# Swap by swap through a minibinder against a Nocardia PPOX class enzyme

The target was a PPOX class F420-dependent enzyme from Nocardia. Its site combined a helical stretch of hydrophobic and charged residues, neighbouring strands, and a loop bearing tryptophan and arginine.

Target sequence: MLWWDASTVRVTRSVASGPWPTVAHLVIPIDRGQLAFRLSSGSSEARQLARDPRVIVQAGDWRGRPAVGSRQHQGVAEVVHAGPLFDKITAGLELKYGMRLGLAELYHRMALGSAPYGDLAVVVTVHETALMPPVG

Starting binder, 64 residues: MPEATEEEFDEAMRKVDRRAREQGLSRPDLRSEPGAEKFLALVREQFAGDPRLMKALAEWLAIQ

This is the structural model for those sequences.
């Protein structure tokens, strides 16, 4: 419900020694306490999440900014390769975003050439005790 | 100048979707170059001429 209503998810990798990188993704809920998104297998985000799965997630608006009233949550990411779960995530994203997802996929193909888009998925298990307001 | 709203962006996208269906474009067609070019032309027609919508489109396309 939360992640179905959210336009995007802001995913902050919590272990960077400089500014903590935040990337906004198209998002769906997958199970209770879990969200999913896709990313490129060629991205630094994919490599970093494979090494260190700790993340902070927050509902984002359609521009990828923090959604009004949203909270930060701690979570653990798991990379998902091609297979039944990946297909389920892809189908959920297609259902939620429709032609907006098609446009993003097409634009990425046109702008970046042969770089893969959305060929990996990530499932984040969100810690329920982390539903409190962000702490600075 | 005020930014485009999500409702305005979504309405523009719904119009693109409707026009694509009227031209017989399906999602598999977007994987071909002729189909992709037709679809992008529809997007440009719907969004060009409105700088607010063009900025919103660029920001949407920056979402991963």
């Amino acid at each position: 419900m939360l992640w179905w209503d959210a336009s995007t998810v802001r995913v902050t990798r919590s272990v960077a020694s400089g500014p903590w990188p935040t990337v906004a993704h198209l998002v769906i809920p997958i199970d209770r306490g879990q969200l999913a998104f896709r990313l490129s297998s060629g991205s630094s985000e994919a490599r970093q999440l494979a090494r260190d799965p700790r993340v902070i997630v927050q509902a984002g608006d359609w521009r990828g900014r923090p959604a009004v009233g949203s909270r930060q949550h701690q979570g653990v990411a798991e990379v998902v390769h091609a297979g039944p779960l990946f297909d389920k995530i892809t189908a959920g994203l297609e259902l939620k975003y429709g032609m907006r997802l098609g446009l993003a996929e097409l634009y990425h193909r046109m702008a970046l050439g042969s770089a893969p888009y959305g060929d990996l998925a990530v499932v984040v298990t969100v810690h329920e005790t982390a539903l409190m307001p962000p702490v600075g | 100048m005020p930014e485009a709203t999500e409702e305005e962006f979504d309405e523009a996208m719904r119009k693109v979707d409707r026009r694509a269906r009227e031209q017989g474009l399906s999602r598999p067609d977007l994987r071909s170059e002729p189909g992709a070019e037709k679809f992008l032309a529809l997007v440009r027609e719907q969004f060009a001429g409105d700088p607010r919508l063009m900025k919103a489109l660029a920001e949407w396309l920056a979402i991963q």

All the structures and binding effects here came from computer prediction, and none was measured at the bench. In each round, a script made swaps in the best binder so far, which I call the working design.

## Round 1: leucine in place of Asp17, serine in place of Ile63

The binder's Asp17 lay against target Met99, while Ile63, in its tail, nestled among target Thr8, Ala24, His25 and Leu26. With both swaps, the complex was predicted to be less stable, so the starting design stayed.

Leu17 still met target Met99, but Ser63 left the strand patch for target Arg63. Serine probably offered too little hydrophobic surface there, though the leucine may have shared the blame.

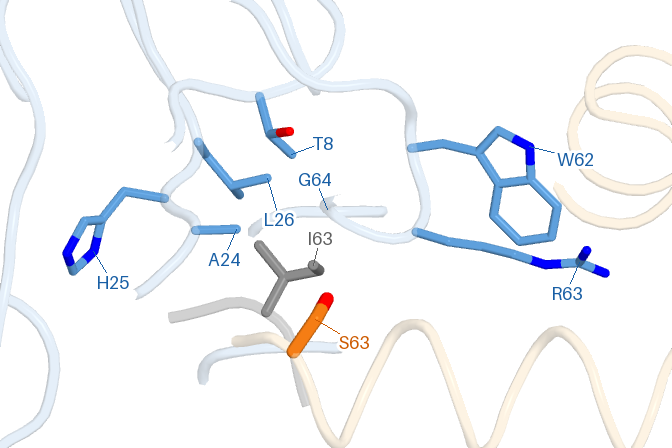
Serine in place of Ile63 near target Thr8, Ala24, His25, Leu26 and Arg63, with the old side chain gray, the new one orange and target residues blue. Here and below, any dashes link polar atoms that lie close in one sampled model; the text goes by what most predictions agree on, which may be fewer bonds.

## Round 2: serine in place of Glu3, methionine in place of Leu40

Glu3 formed salt bridges with target Arg63 and Arg65, and Leu40, in the binder's third helix, touched target Leu106 and Met110. Where these swaps were made, computed affinity was roughly preserved, and neither was kept.

Ser3 hydrogen-bonded to target Arg63, perhaps partly replacing the charge pairing. Met40 held on to target Leu106 but lost Met110.

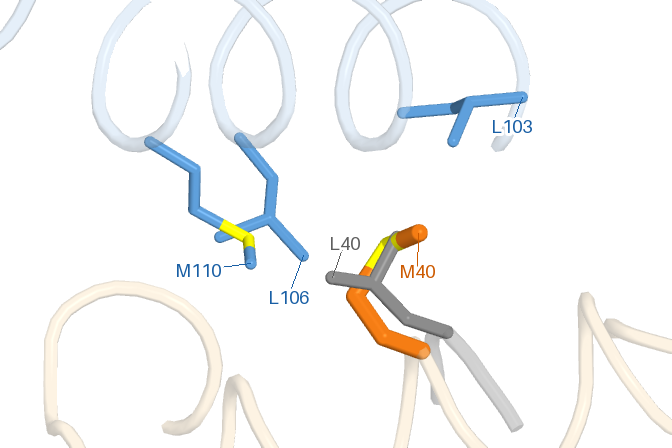
Methionine in place of Leu40, with target Leu103, Leu106 and Met110.

## Round 3: phenylalanine in place of Trp60, valine in place of Ile63

Trp60, in the binder's fourth helix, touched target Leu26, Tyr97 and Arg100 and hydrogen-bonded to that arginine's backbone. Ile63 covered the strand patch. Honestly, the modelled mutant looked like a wash, and it was set aside.

Phe60 rested on target Arg100 and Ala104 without the hydrogen bond, and Val63 kept isoleucine's partners. A smaller aromatic and a smaller branched side chain apparently sufficed.

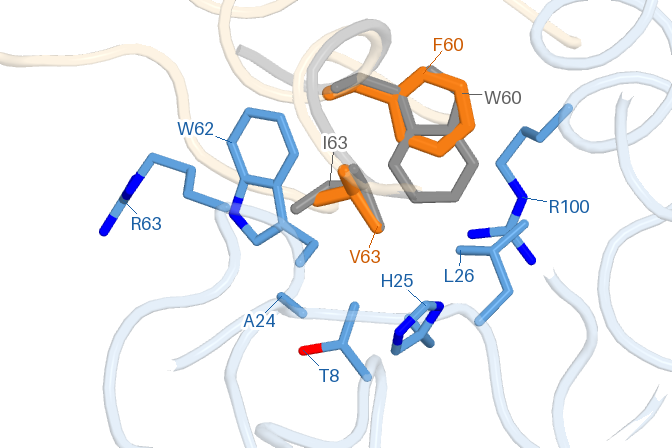
Valine in place of Ile63 and phenylalanine in place of Trp60, with target Thr8, Ala24, His25, Leu26 and Arg100.

## Round 4: arginine in place of Glu3, methionine in place of Leu57

Glu3 paired with the target's loop arginines, while the binder's Leu57 only grazed target Leu103. By prediction, this variant bound about equally, so the working design stood.

Arg3 brought positive charge close to target Arg63 and Arg65, and Met57 settled against target Leu103. Better packing may have offset the repulsion, or neither mattered much.

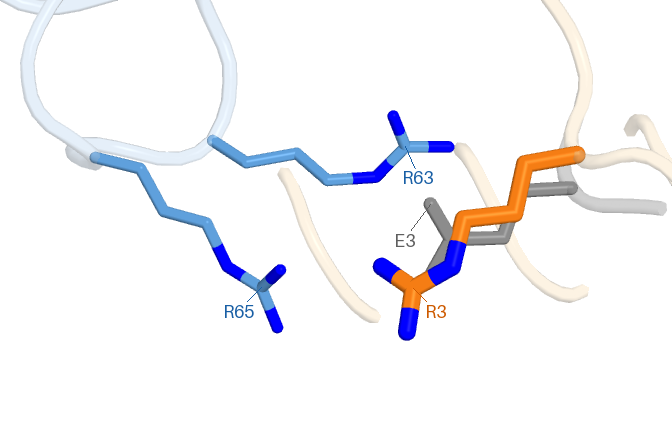
Arginine in place of Glu3, beside target Arg63 and Arg65.

## Round 5: arginine in place of Ser26, asparagine in place of Arg27

The binder's Ser26 had no steady partner, and Arg27, in its second helix, leaned on target Gly98 and Met99. Once the binder carried both swaps, its predicted affinity rose, and this became the working design.

Asn27 hydrogen-bonded to the backbone of target Gly98 and Gly102 while touching Met99, which the binder's Arg26 merely brushed. Binder Arg31 also gained a salt bridge to target Glu105. Glycines leave backbone accessible to a short amide, which plausibly helped, but neither swap was tested alone.

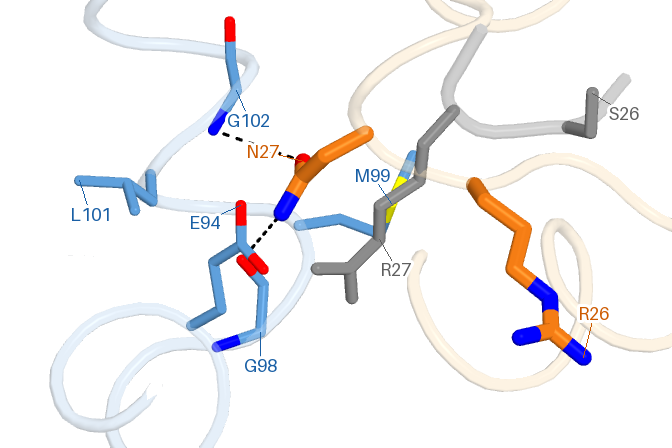
Asparagine in place of Arg27 and arginine in place of Ser26, with target Glu94, Gly98, Met99 and Gly102.

## Round 6: methionine in place of both Phe9 and Leu61

Phe9 sat against target Trp62, and the binder's Leu61 against target Leu103 and Tyr107. With the two methionines, the complex was expected to be less stable, and both were dropped.

Each kept the old partners, so those contacts did not explain the decline. Flexible methionine may have fitted less snugly than a ring or a branched chain.

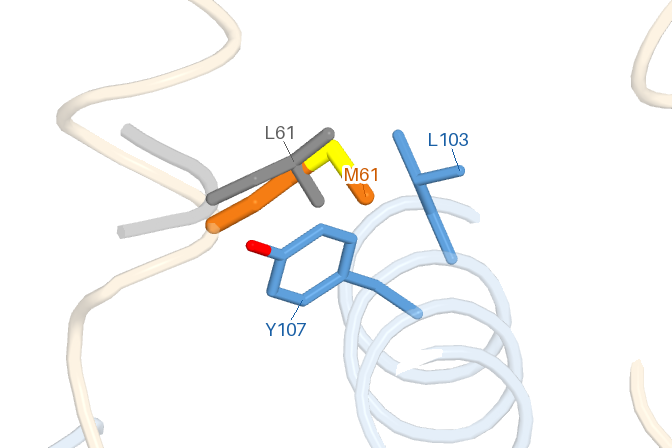
Methionine in place of Leu61, with target Leu103 and Tyr107.

## Round 7: aspartate in place of Glu3, lysine in place of Leu57

Glu3 had a salt bridge to target Arg63, and the binder's Leu57 skimmed target Leu103. Where these swaps were made, modelled affinity slipped, leaving the working design unchanged.

Asp3 kept the bridge, Lys57 pressed on target Leu103, and the binder's Asn27 lost its hydrogen bonds. I suspected the cost of putting a charge beside a hydrophobic residue.

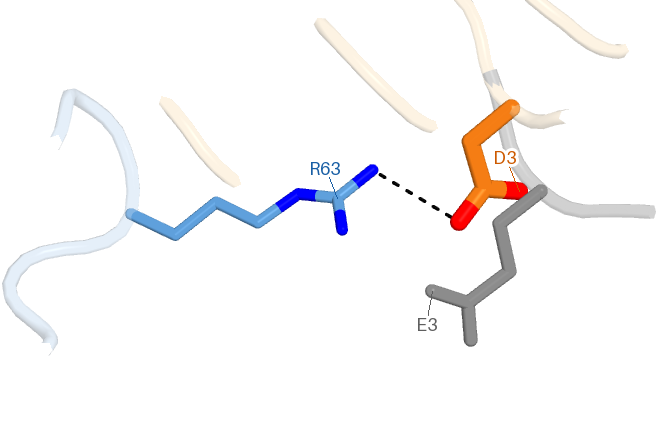
Aspartate in place of Glu3, beside target Arg63.

## Round 8: serine in place of Leu57, methionine in place of Gln64

Leu57 hardly reached target Leu103, and the binder's terminal Gln64 touched target Ala104. Honestly, this mutant looked like a big step backward in the prediction, and it was discarded.

The binder could not be placed reliably, so there were no new contacts to read. One guess was that Leu57 supported the binder's own fold in a way small, polar serine could not.

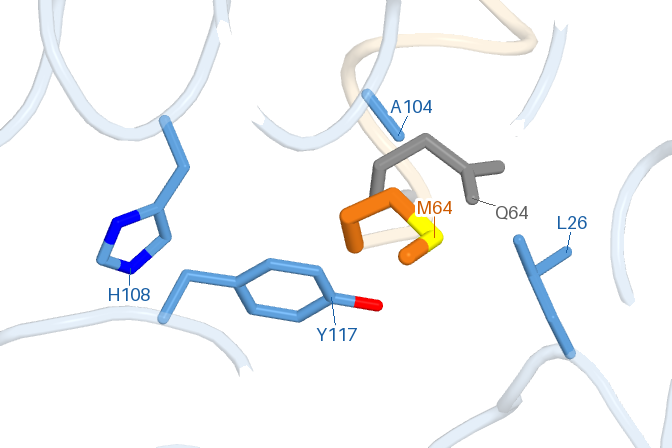
Methionine in place of Gln64, with target Leu26, Ala104, His108 and Tyr117.

## Round 9: glutamate in place of Asp10, methionine in place of Leu30

Asp10 paired with target Arg100. The binder's Leu30 touched target Met99 and Gly102, and its backbone hydrogen-bonded to target Arg109. The variant probably bound worse, going by the model, and was not kept.

Both new residues preserved those interactions, but the binder's Asn27 lost hold of target Met99 and Gly102. A longer side chain may have nudged the second helix out of position.

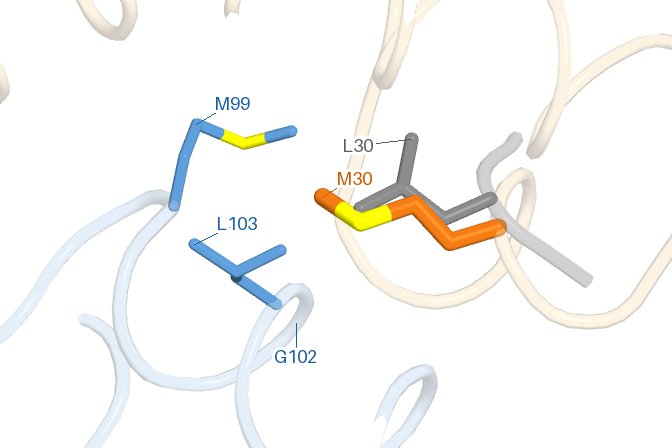
Methionine in place of Leu30, with target Met99, Gly102 and Leu103.

## Round 10: glutamine in place of Glu3, proline in place of Leu61

Glu3 bridged to target Arg63, and the binder's Leu61 lay on target Leu103 and Tyr107. When the binder carried this pair, its computed affinity fell, so the working design stayed.

Gln3 hydrogen-bonded to target Arg63. Pro61 lost leucine's partners and only grazed target Ala24, Trp62 and Arg63. Proline lacks the backbone hydrogen a helix needs, so it likely distorted the fourth helix and shifted the pose.

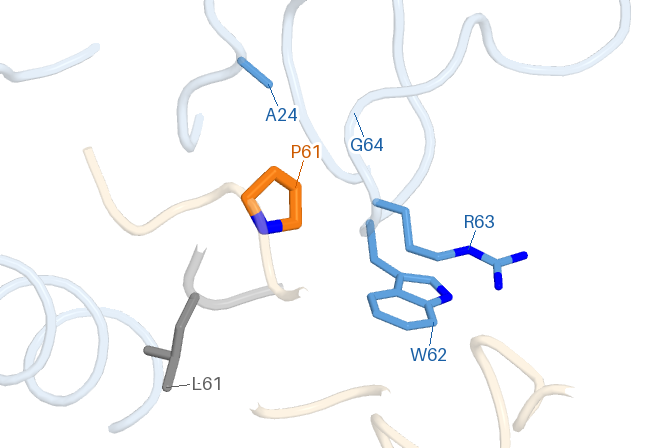
Proline in place of Leu61, with the old binder laid onto the new pose near target Ala24, Trp62 and Arg63.

## Round 11: leucine in place of Asp10, valine in place of Ala56

Asp10 countered the charge of target Arg100, and the binder's Ala56 sat against target Trp62. Given both swaps, the modelled complex was less stable, and neither went forward.

Leu10 touched target Arg100 but could form no salt bridge, while Val56 stayed on target Trp62. Lost charge pairing or valine's poorer fit in a helix could have been responsible.

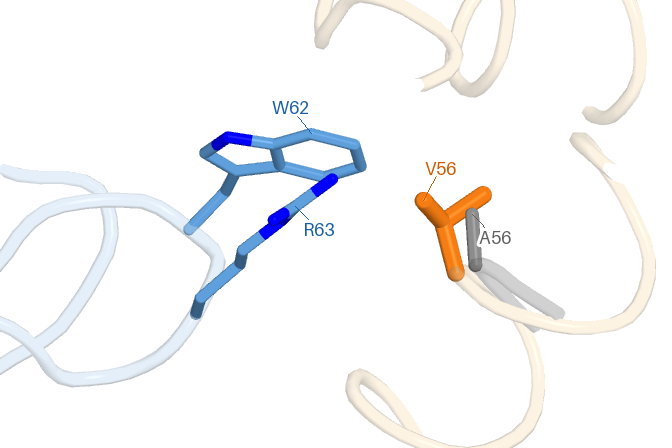
Valine in place of Ala56, with target Trp62 and Arg63.

## Round 12: tryptophan in place of Glu6, isoleucine in place of Gln64

Glu6 hydrogen-bonded to target Ser7 and touched target Trp62, while the binder's Gln64 met target Ala104. Where these swaps were made, predicted affinity stayed about level, and the working design was retained.

Trp6 kept only target Trp62, and Ile64 reached target Leu26 as well as Ala104. Added hydrophobic contact may have balanced the missing hydrogen bond.

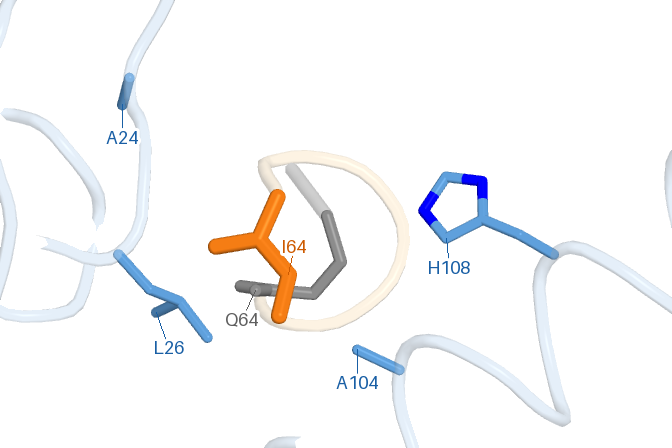
Isoleucine in place of Gln64, with target Ala24, Leu26, Ala104 and His108.

## Round 13: lysine in place of Glu6, methionine in place of Leu61

Glu6 engaged target Ser7 and Trp62, and the binder's Leu61 engaged target Leu103 and Tyr107. Honestly, the computed result looked like a step backward, and the pair was dropped.

Lys6 stayed on target Trp62 without the bond to Ser7, and the binder's Met61 kept leucine's partners. As in round 6, Gln64 lost target Ala104. The repeat cast suspicion on Met61 without isolating it.

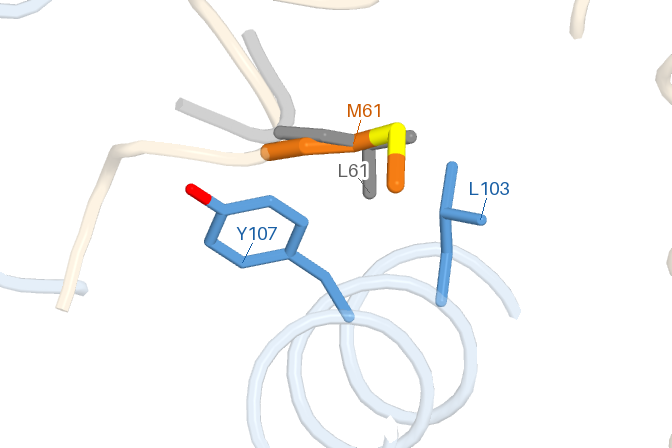
Methionine in place of Leu61, beside target Leu103 and Tyr107.

## Round 14: phenylalanine in place of both Arg26 and Leu61

Arg26 brushed target Met99, and the binder's Leu61 rested on target Leu103 and Tyr107. This variant was predicted to bind worse and was passed over.

Phe26 found no steady partner, while Phe61 kept leucine's. The binder's Asn27 lost target Met99 and Gly102, and its Arg31 lost target Glu105. Either ring could have unsettled the second helix, one locally and the other by tilting the binder.

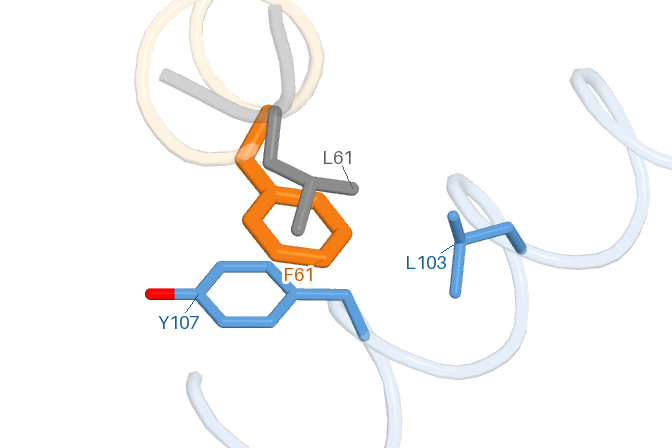
Phenylalanine in place of Leu61, with target Leu103 and Tyr107.

## Round 15: phenylalanine in place of Met13, leucine in place of Asn27

Met13, in the binder's first helix, touched target Arg100 and Leu103. Its Asn27 bonded to the backbone of target Gly98 and Gly102 and touched Met99. Once the binder carried these swaps, its expected affinity rose, and both entered the working design.

Phe13 spanned target Met99, Arg100 and Leu103. The binder's Leu27 lay against target Glu94, which also gained a salt bridge from binder Arg31. Broader packing and the new charge pair seemingly outweighed the lost hydrogen bonds.

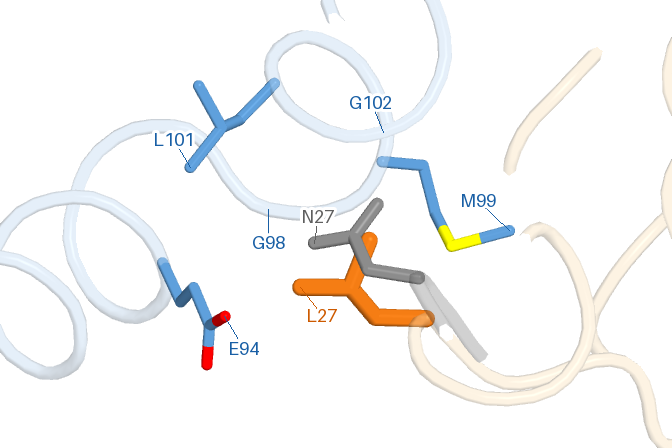
Leucine in place of Asn27, with target Glu94, Gly98, Met99 and Gly102.

## Round 16: lysine in place of Glu6, asparagine in place of Leu27

Glu6 now touched only target Trp62, and the binder's Leu27 touched target Glu94. With these swaps acquired, the complex was computed to be less stable, so the working design held.

Lys6 kept target Trp62. The binder's Asn27 recovered its bonds to the target backbone, but its Arg31 lost target Glu94. That suggested leucine suited position 27 better, at least alongside Phe13.

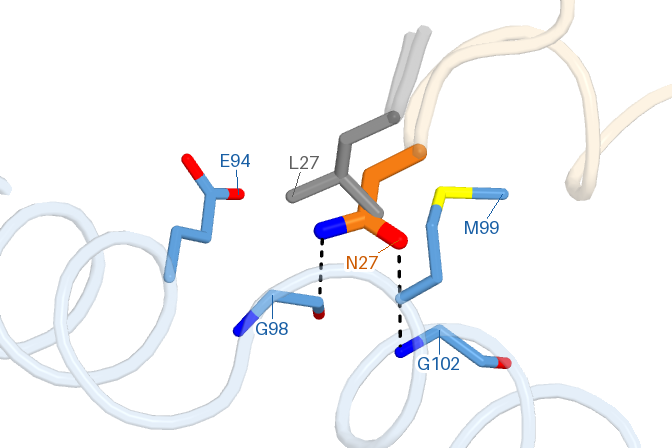
Asparagine in place of Leu27, with target Glu94, Gly98, Met99 and Gly102.

## Round 17: asparagine in place of Leu27, aspartate in place of Glu33

Leu27 rested on target Glu94, while Glu33, in the binder's third helix, had no lasting target contact. Where both swaps were made, predicted affinity dropped sharply, and neither was kept.

Asn27 again bonded to the target glycines, and Asp33 stayed off the interface. The binder's Arg31 lost its bridges to both target Glu94 and Glu105. That loss, perhaps with aspartate's weaker helix preference, could account for the larger fall.

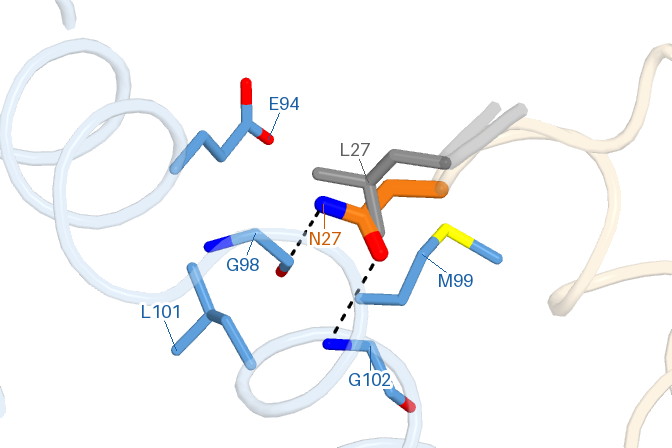
Asparagine in place of Leu27, near target Glu94, Gly98, Met99, Leu101 and Gly102.

## Round 18: lysine in place of Glu6, serine in place of Gln64

Glu6 touched target Trp62. The binder's Gln64 lay against target Val23 and His25, pairing backbone to backbone with target Ala24. When the binder carried these swaps, its modelled affinity held about steady, and they were not adopted.

Lys6 kept its tryptophan contact. Ser64 touched target His25 and made backbone bonds with target Ala24 and Leu26, which need no particular side chain. The apparent tolerance of Lys6 pointed toward Met61 and Asn27 as the liabilities in rounds 13 and 16.

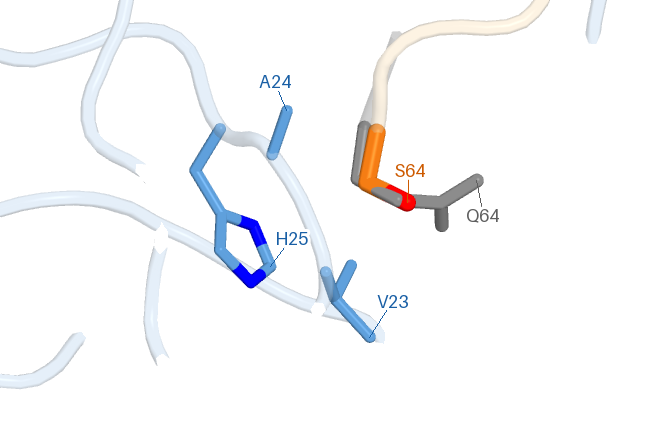
Serine in place of Gln64, with target Val23, Ala24 and His25.

## The resulting design

The best design came from round 15 and was predicted to bind far better than the start, with a confidently modelled interface. It carried phenylalanine in place of Met13, arginine in place of Ser26 and leucine in place of Arg27.

Final sequence: MPEATEEEFDEAFRKVDRRAREQGLRLPDLRSEPGAEKFLALVREQFAGDPRLMKALAEWLAIQ

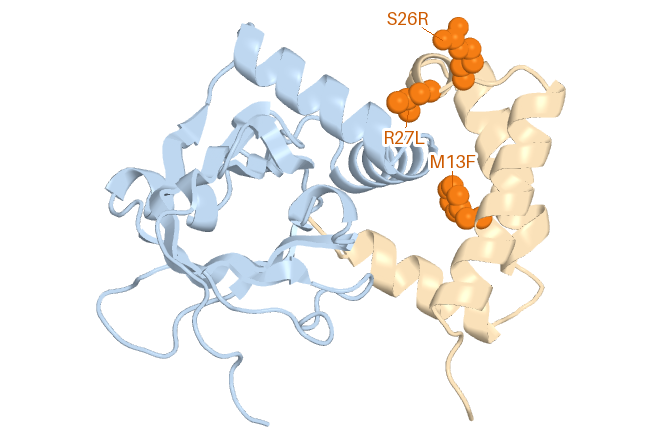
The whole final complex, with the target pale blue, the binder pale orange and side chains that differ from the start as orange spheres.

## What this target wanted from a binder

The predictions favored hydrophobic cover over the target helix from Met99 to Met110, supplied by the binder's Phe13, Leu30, Ala36, Phe39, Leu40, Val43 and Leu61. Binder Phe9 and Ala56 met target Trp62. An aromatic at binder position 60 and a branched hydrophobic residue at 63 extended the interface to the strands.

Around that core, they favored complementary charges: binder Asp10 with target Arg100, and binder Arg31 with target Glu94 and Glu105, best accompanied by leucine at 27. Binder positions 3, 6 and 64 each accepted quite different side chains in some pairings.

They disfavored methionine, phenylalanine or proline at binder position 61, serine or lysine at 57, serine at 63, replacing Asp10, and swaps that cost Arg31 its salt bridges. Every swap came with a partner, so each of these preferences remained an inference.